The starting design was a nanobody (VHH) directed at the tRNA(fMet)-specific endonuclease VapC. It had no reliably modelled position on the target, so none of its residues could be assigned a partner there. All structures and binding effects described here came from computation rather than measurement. Residues are numbered sequentially along each chain, not by an antibody scheme.

Target sequence: MYLVDTNVWLELLLLQERATEVRRFLQSVDADQLTMTEFALNSIGLITSKLRKEEVFEAFISDILEDSAVRRICLSAFDHAYQYVAAERNGLVLVSFDADFDKTDMKRKTPADLLESGFL

Starting nanobody sequence: QVQLQESGGGLVQAGGSLRLSCAASGSISSLSPMGWYRQAPGKQRELLASIIARVVPKYADSVKDRFTISRDNAKNTVYLQINSLKPEDTAVYYCNSEGLFPTPDGNDYWGQGTQVTVSS

Here is the predicted structure of the unmutated complex.
Amino acid sequence: MYLVDTNVWLELLLLQERATEVRRFLQSVDADQLTMTEFALNSIGLITSKLRKEEVFEAFISDILEDSAVRRICLSAFDHAYQYVAAERNGLVLVSFDADFDKTDMKRKTPADLLESGFL
Amino acid sequence: QVQLQESGGGLVQAGGSLRLSCAASGSISSLSPMGWYRQAPGKQRELLASIIARVVPKYADSVKDRFTISRDNAKNTVYLQINSLKPEDTAVYYCNSEGLFPTPDGNDYWGQGTQVTVSS
């Protein structure tokens, strides 16, 4: 079970440099093992709207959330470290490009880490 | 099953234009990239352009000023407008799409290709 952070989704959705890495990760994992927080979902919506790419967000809602087994996690609005808390409370592996998580007890993974390590 | 069929190739004089079409015979998610590649004799297949939904195109630097990719989600069709054609653009042009999640049939779909020949 994996908690996928906002920046991993956006890398894919906006065809960024590591989009192929993310796509290969998603192709290697059943959708029912993927989770995201409501905070990440809101952040994706805000960023795609600011970039004037609302069609991408609409497709994300339809194809990832409504038509697949990807799960959402709701947290209290007062939790300042939503991704860290969500992963710890639910026993999930955090998948993120944000190296700031390396300053915590949570050992985040990148898609490349998981593809190389054989955890998949 | 998804099958891809290219059309619109042919013989054209240098400086001319062609519009290539790729129709899918199955449902493809708007988040699955659709793209165009080409392969000249004795060369490796190269990516020219890719698009997510209708609003996230990406181009190889070598063609971004002359080629335009577009997508009609309702028709499951992607187009490549190729302008200012040069003899070095002579190649077989292939359509491609990749799925987001694992399927029993694989995640990578290719058309049979359409020949573009540019005469001087």

Each mutant was built on the best design up to that point, called the current lead, and compared with it. All mutations were in the binder.

The first mutant combined V55→N and V56→L in CDR2 with N107→L in CDR3, none of which had an identifiable contact beforehand. In a word, its predicted binding was worse. Exchanging a hydrophobic side chain for an amide in one loop, and the reverse in the other, left the pose uncertain, and the starting design remained the lead.

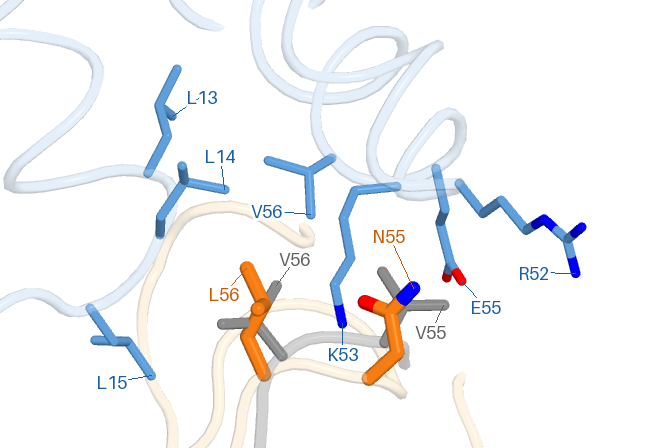
Binder mutations V55→N and V56→L with target L13, L14, L15, K53 and E55; in the close-ups, old side chains are gray, new ones orange and target residues blue. Dashes in these pictures mark polar contacts in a single prediction; the text goes by what most predictions agree on, which may be fewer bonds.

The second carried I52→Y and R54→Y in CDR2 and F101→L in CDR3, again at positions without known partners. On the matter of these mutations, computed binding suffered. CDR2 had gained aromatic rings and CDR3 had lost one, but no dependable pose emerged to show which change mattered.

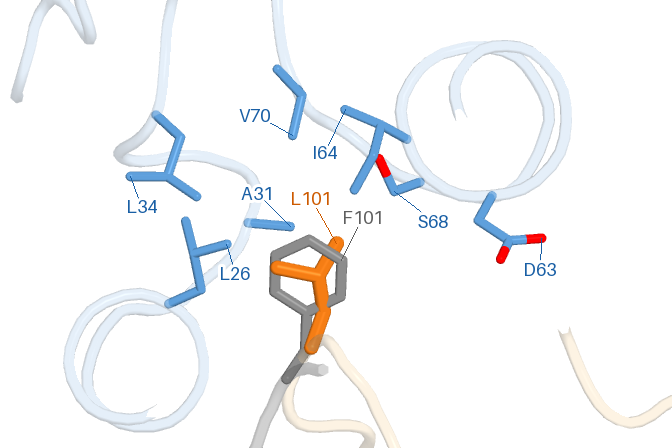
Binder F101→L with target L26, A31, L34, I64 and V70.

Next came P33→S in CDR1, together with S50→P and R54→Q in CDR2, all replacing residues of undefined placement. It seemed from the prediction that this mutant bound less strongly than the current lead. Its pose was also unresolved. Removing one proline and introducing another alters where the backbone can bend, although the loss could not be traced to either.

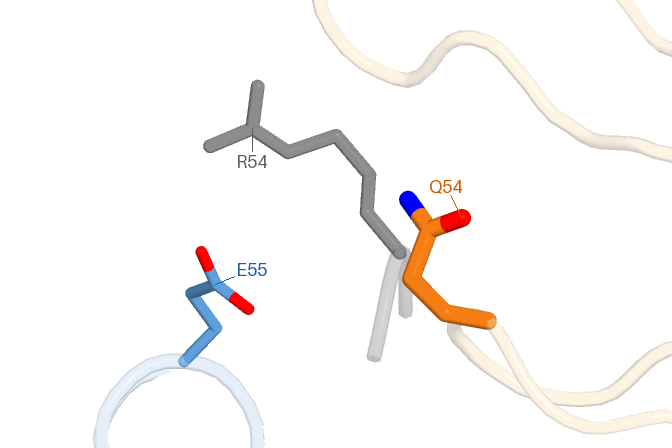
Binder R54→Q with target E55.

R54→I was then tested alone, replacing a long, positively charged CDR2 side chain that had no established partner. The thing to know about this mutation is that it weakened the predicted interaction. With the pose still unsettled, it suggested only that a branched hydrocarbon was a poor substitute here.

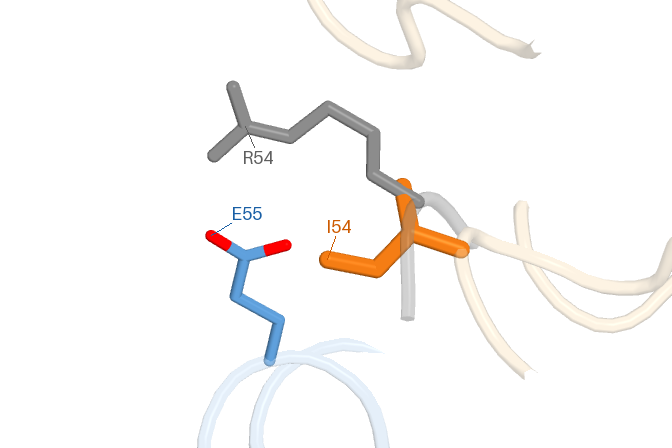
Binder R54→I with target E55.

Another mutant joined R54→I to F101→L and P102→H in CDR3, where contacts were equally undefined. With these mutations in place, affinity was expected to fall. No clear pose appeared, and since R54→I had been unfavorable by itself, the result said little about the CDR3 changes.

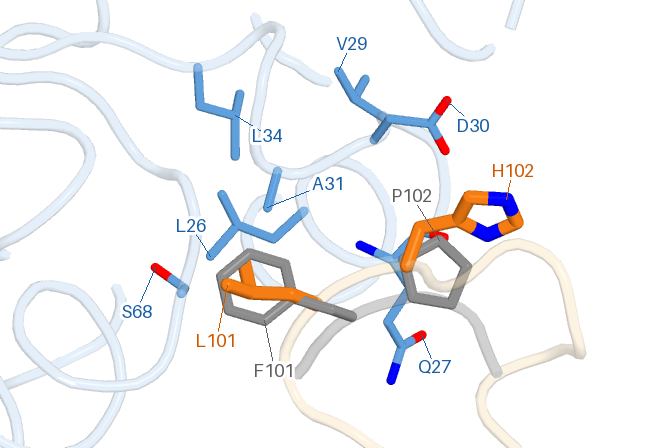
Binder F101→L and P102→H with target L26, Q27, D30, A31 and L34.

G99→L added a side chain to a CDR3 glycine with no assigned contact. Summed up in a word, the computed outcome was worse. Leucine may have been too bulky for this point in the loop, but there was no reliable pose against which to check that.

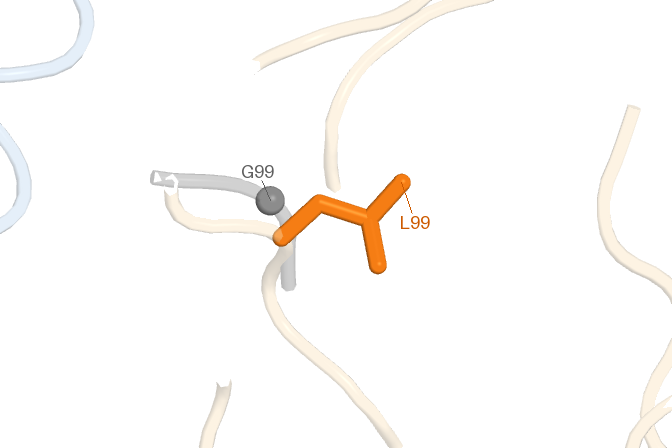
Binder G99→L, with no target residue close enough to be drawn.

The following mutant combined V56→I in CDR2 with L100→P and N107→D in CDR3, none of them yet placed against the target. As for binding, it was predicted to suffer. The binder again lacked a settled position, so the effects of a larger side chain, a stiffer backbone and an added negative charge could not be separated.

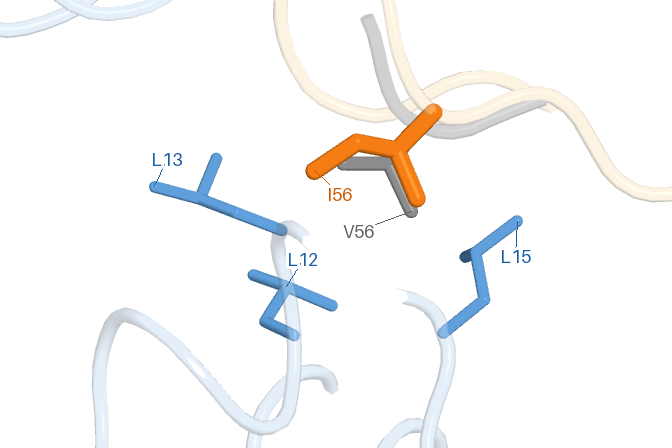
Binder V56→I with target L12, L13 and L15, the old binder laid onto the new pose.

S29→Y replaced a small CDR1 residue, whose partners were unknown, with a large aromatic one. This mutant appeared in the model to bind about as strongly as the current lead. The ring seemed to be tolerated, but it brought no definite pose and was not kept.

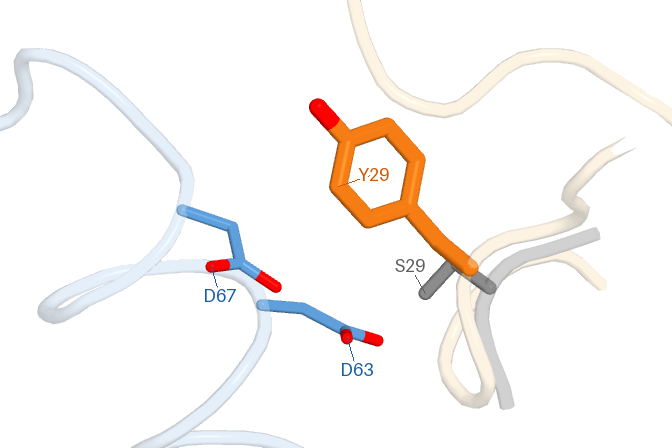
Binder S29→Y with target D63 and D67.

L31→I, R54→K and G99→W together altered a residue in each CDR, none with a defined contact. The main point about this combination is that it weakened the modelled interaction. The pose stayed uncertain. Tryptophan was the most drastic change and echoed the earlier leucine at position 99, though the conservative substitutions could also have contributed.

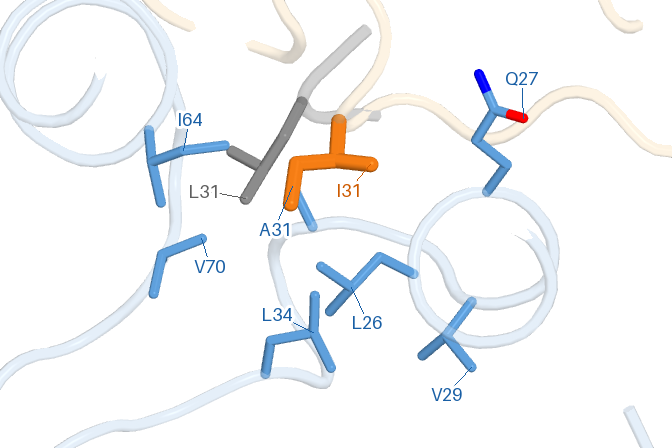
Binder L31→I with target L26, Q27, A31, L34 and I64, the old binder laid onto the new pose.

V56→F enlarged a CDR2 valine that still had no identified partner. For a binder carrying it, affinity was predicted to fall, and no trustworthy pose resulted. Leucine, isoleucine and phenylalanine had now all appeared here in weaker mutants, hinting at limited room, although only phenylalanine was tested alone. The starting design was still the lead.

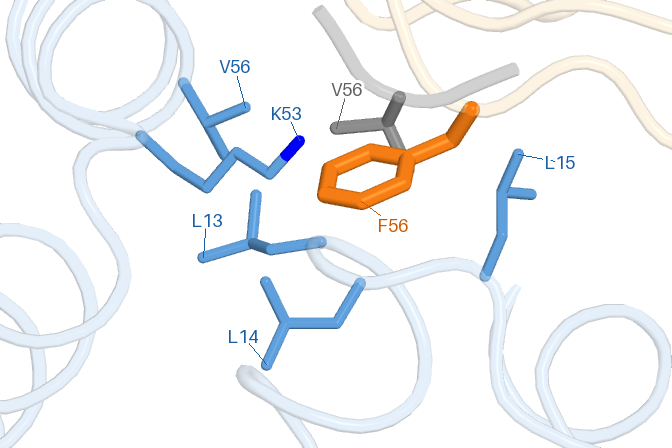
Binder V56→F with target L13, L14, L15, K53 and V56.

P33→L replaced the CDR1 proline, likewise without known contacts, with a larger aliphatic residue. In a word, predicted binding was better. The nanobody now adopted a well-defined pose, in which L33 rested against target L15 and R23. Leucine can pack with both another leucine and the hydrocarbon stem of an arginine, and this probably helped anchor the binder. Release from proline's backbone constraint may also have helped, but the earlier mutant containing serine here had shown no such benefit. This mutant became the current lead.

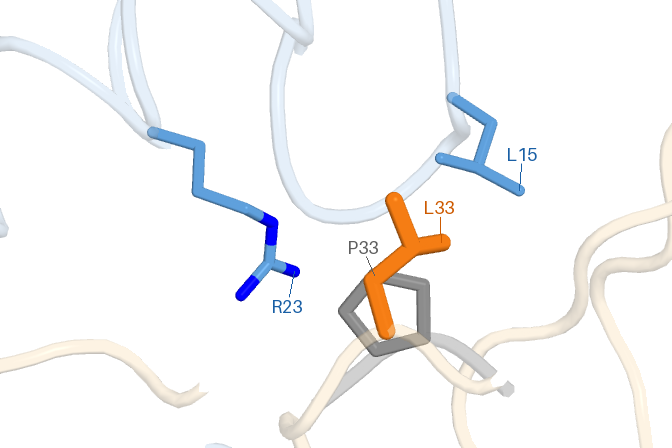
Binder P33→L with target L15 and R23.

The next mutant introduced S30→R in CDR1 and R54→S and K58→R in CDR2. In the lead, S30 lay against target A59 and made a backbone hydrogen bond to target D63. R54 engaged target E55 through packing, a salt bridge and a backbone hydrogen bond, while K58 rested on target L15. On the matter of this combination, computed binding improved, and it became the lead.

R30 kept the contacts of the serine. S54 gave up the salt bridge and packing but retained the backbone bond and added a hydrogen bond of its own to E55, so a positive charge was apparently not essential there. R58 still lay on L15 and now hydrogen-bonded to the target backbone at L15 and Q16, a role suited to arginine's broad, donor-rich tip. These bonds may have outweighed the loss of binder L31's contacts with target D63, but no single mutation could be credited.

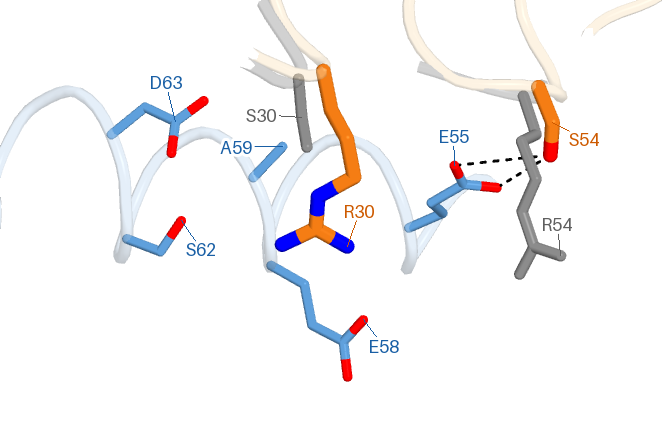
Binder S30→R and R54→S with target E55, A59, S62 and D63.

R58→V then replaced the arginine that packed on target L15 and bonded to the backbone of L15 and Q16. It seemed that this mutant would bind less strongly than the current lead, according to the prediction. Valine still touched L15 but could not form those hydrogen bonds, and binder F101 also lost its contact with target L34. Hydrophobic contact alone was apparently insufficient at position 58, and arginine was retained.

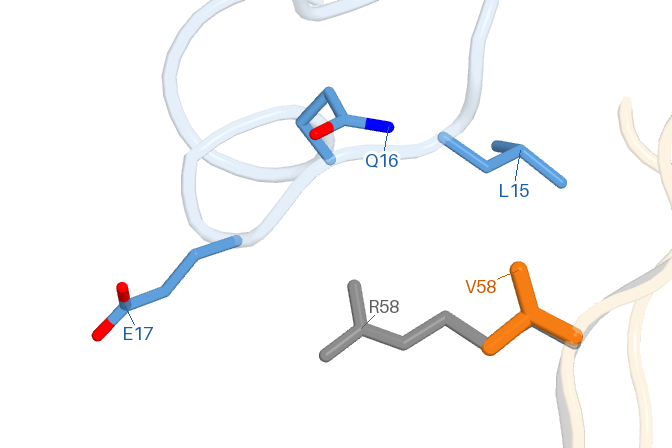
Binder R58→V with target L15, Q16 and E17.

E98→Q removed the charge from a CDR3 glutamate that formed a salt bridge with target R24, packed against target R23 and made a backbone hydrogen bond to it. The thing to know about this mutation is that it strengthened the predicted interaction. Q98 kept only the backbone bond, and binder L100 lost its contact with target L12, so the contacts did not explain the gain. One possibility is that a neutral amide cost less to remove from water than a carboxylate. The mutant became the current lead.

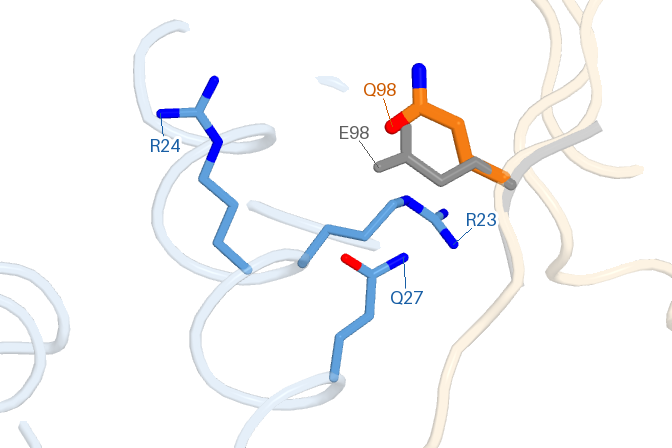
Binder E98→Q with target R23, R24 and Q27.

G99→T, F101→W and P102→K were then made together in CDR3. G99 had formed backbone hydrogen bonds to target R23 and Q27. F101 sat among target L26, A31, I64, S68 and V70, and P102 lay against target Q27 and V29. With all of these mutations, affinity was expected to rise, and the mutant took over as lead.

T99 preserved the backbone bonds and added a hydrogen bond to Q27, which the side chains of the earlier leucine and tryptophan were less suited to provide. W101 kept the phenylalanine's partners and also reached target L34, plausibly filling this largely hydrophobic pocket more completely. K102 left V29 but stayed on Q27 and formed a salt bridge with target D30. Meanwhile, binder V56 lost contact with target L15, and binder L100 with target L26. Each mutation offered a reasonable source of improvement, but none was isolated.

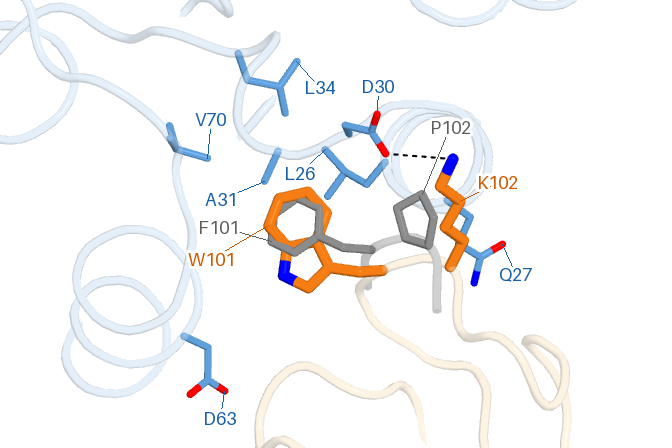
Binder F101→W and P102→K with target L26, Q27, D30, A31, L34 and V70.

A further mutant combined S32→Y in CDR1 with S50→D and V55→P in CDR2. S32 only grazed target R23, as S50 did target L15, whereas V55 packed against target K53 and E55 and made a backbone hydrogen bond to K53. In short, predicted binding was far worse.

Y32 remained marginal to R23, and neither D50 nor P55 held a stable contact with the target. Proline has no backbone NH and may have distorted CDR2, while aspartate put a charge where the binder had approached hydrophobic L15. The wider interface also shifted. Binder L33 lost target L15, binder A53 lost target E55, and binder L31 exchanged target I64 for F60. New contacts from binder L100 to target L12 and from binder W101 to target W9 evidently did not compensate. The damage could not be assigned to one mutation, and none was kept.

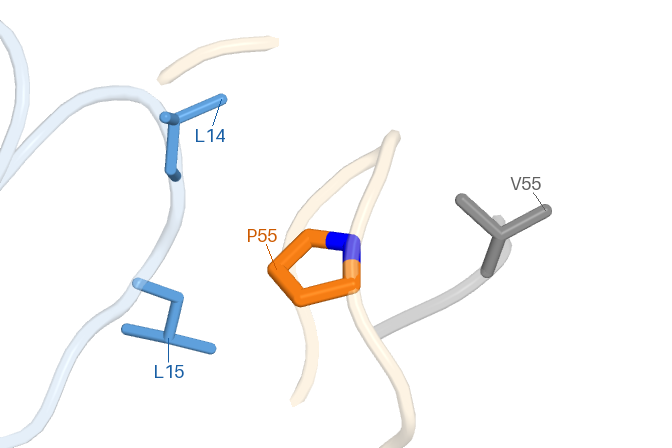
Binder V55→P with target L14 and L15, the old binder laid onto the new pose.

The best design overall was therefore the lead carrying S30→R, P33→L, R54→S, K58→R, E98→Q, G99→T, F101→W and P102→K. It was predicted to bind far better than the starting design, with a confidently modelled interface.

Final nanobody sequence: QVQLQESGGGLVQAGGSLRLSCAASGSISRLSLMGWYRQAPGKQRELLASIIASVVPRYADSVKDRFTISRDNAKNTVYLQINSLKPEDTAVYYCNSQTLWKTPDGNDYWGQGTQVTVSS

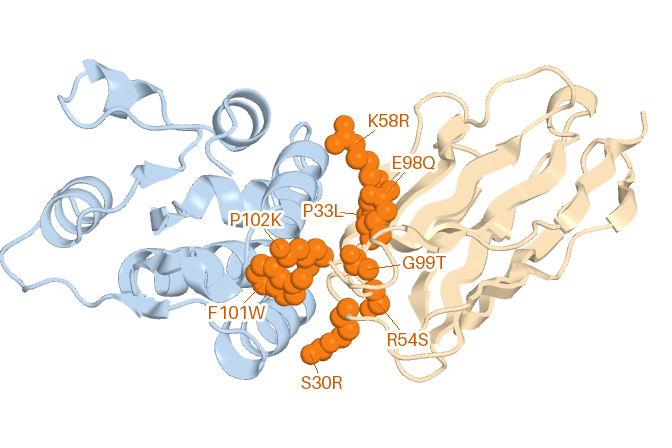
The final complex, with the target in pale blue, the binder in pale orange and side chains that differ from the start as orange spheres.

The predictions favored hydrophobic anchors bordered by hydrogen bonds. In the binder, these anchors were leucine at 33 against target L15 and R23, leucine at 31 against target L13, A59 and I64, and a large aromatic at 101 in the pocket lined by target L26, A31, L34, I64, S68 and V70. Valines at binder positions 55 and 56 packed on the target near K53 and L14, respectively.

Around these, the models favored arginine at binder position 58, which bonded to the target's L15–Q16 backbone and, in the final design, paired with E17. Neutral glutamine was preferred to glutamate at 98. Small hydroxyl side chains at 54 and 99, facing target E55 and Q27, and lysine at 102, facing target D30, were supported only as parts of combinations. The predictions argued against valine at 58, isoleucine at 54, bulky hydrophobic residues at 56 and 99, and the combination of tyrosine at 32, aspartate at 50 and proline at 55.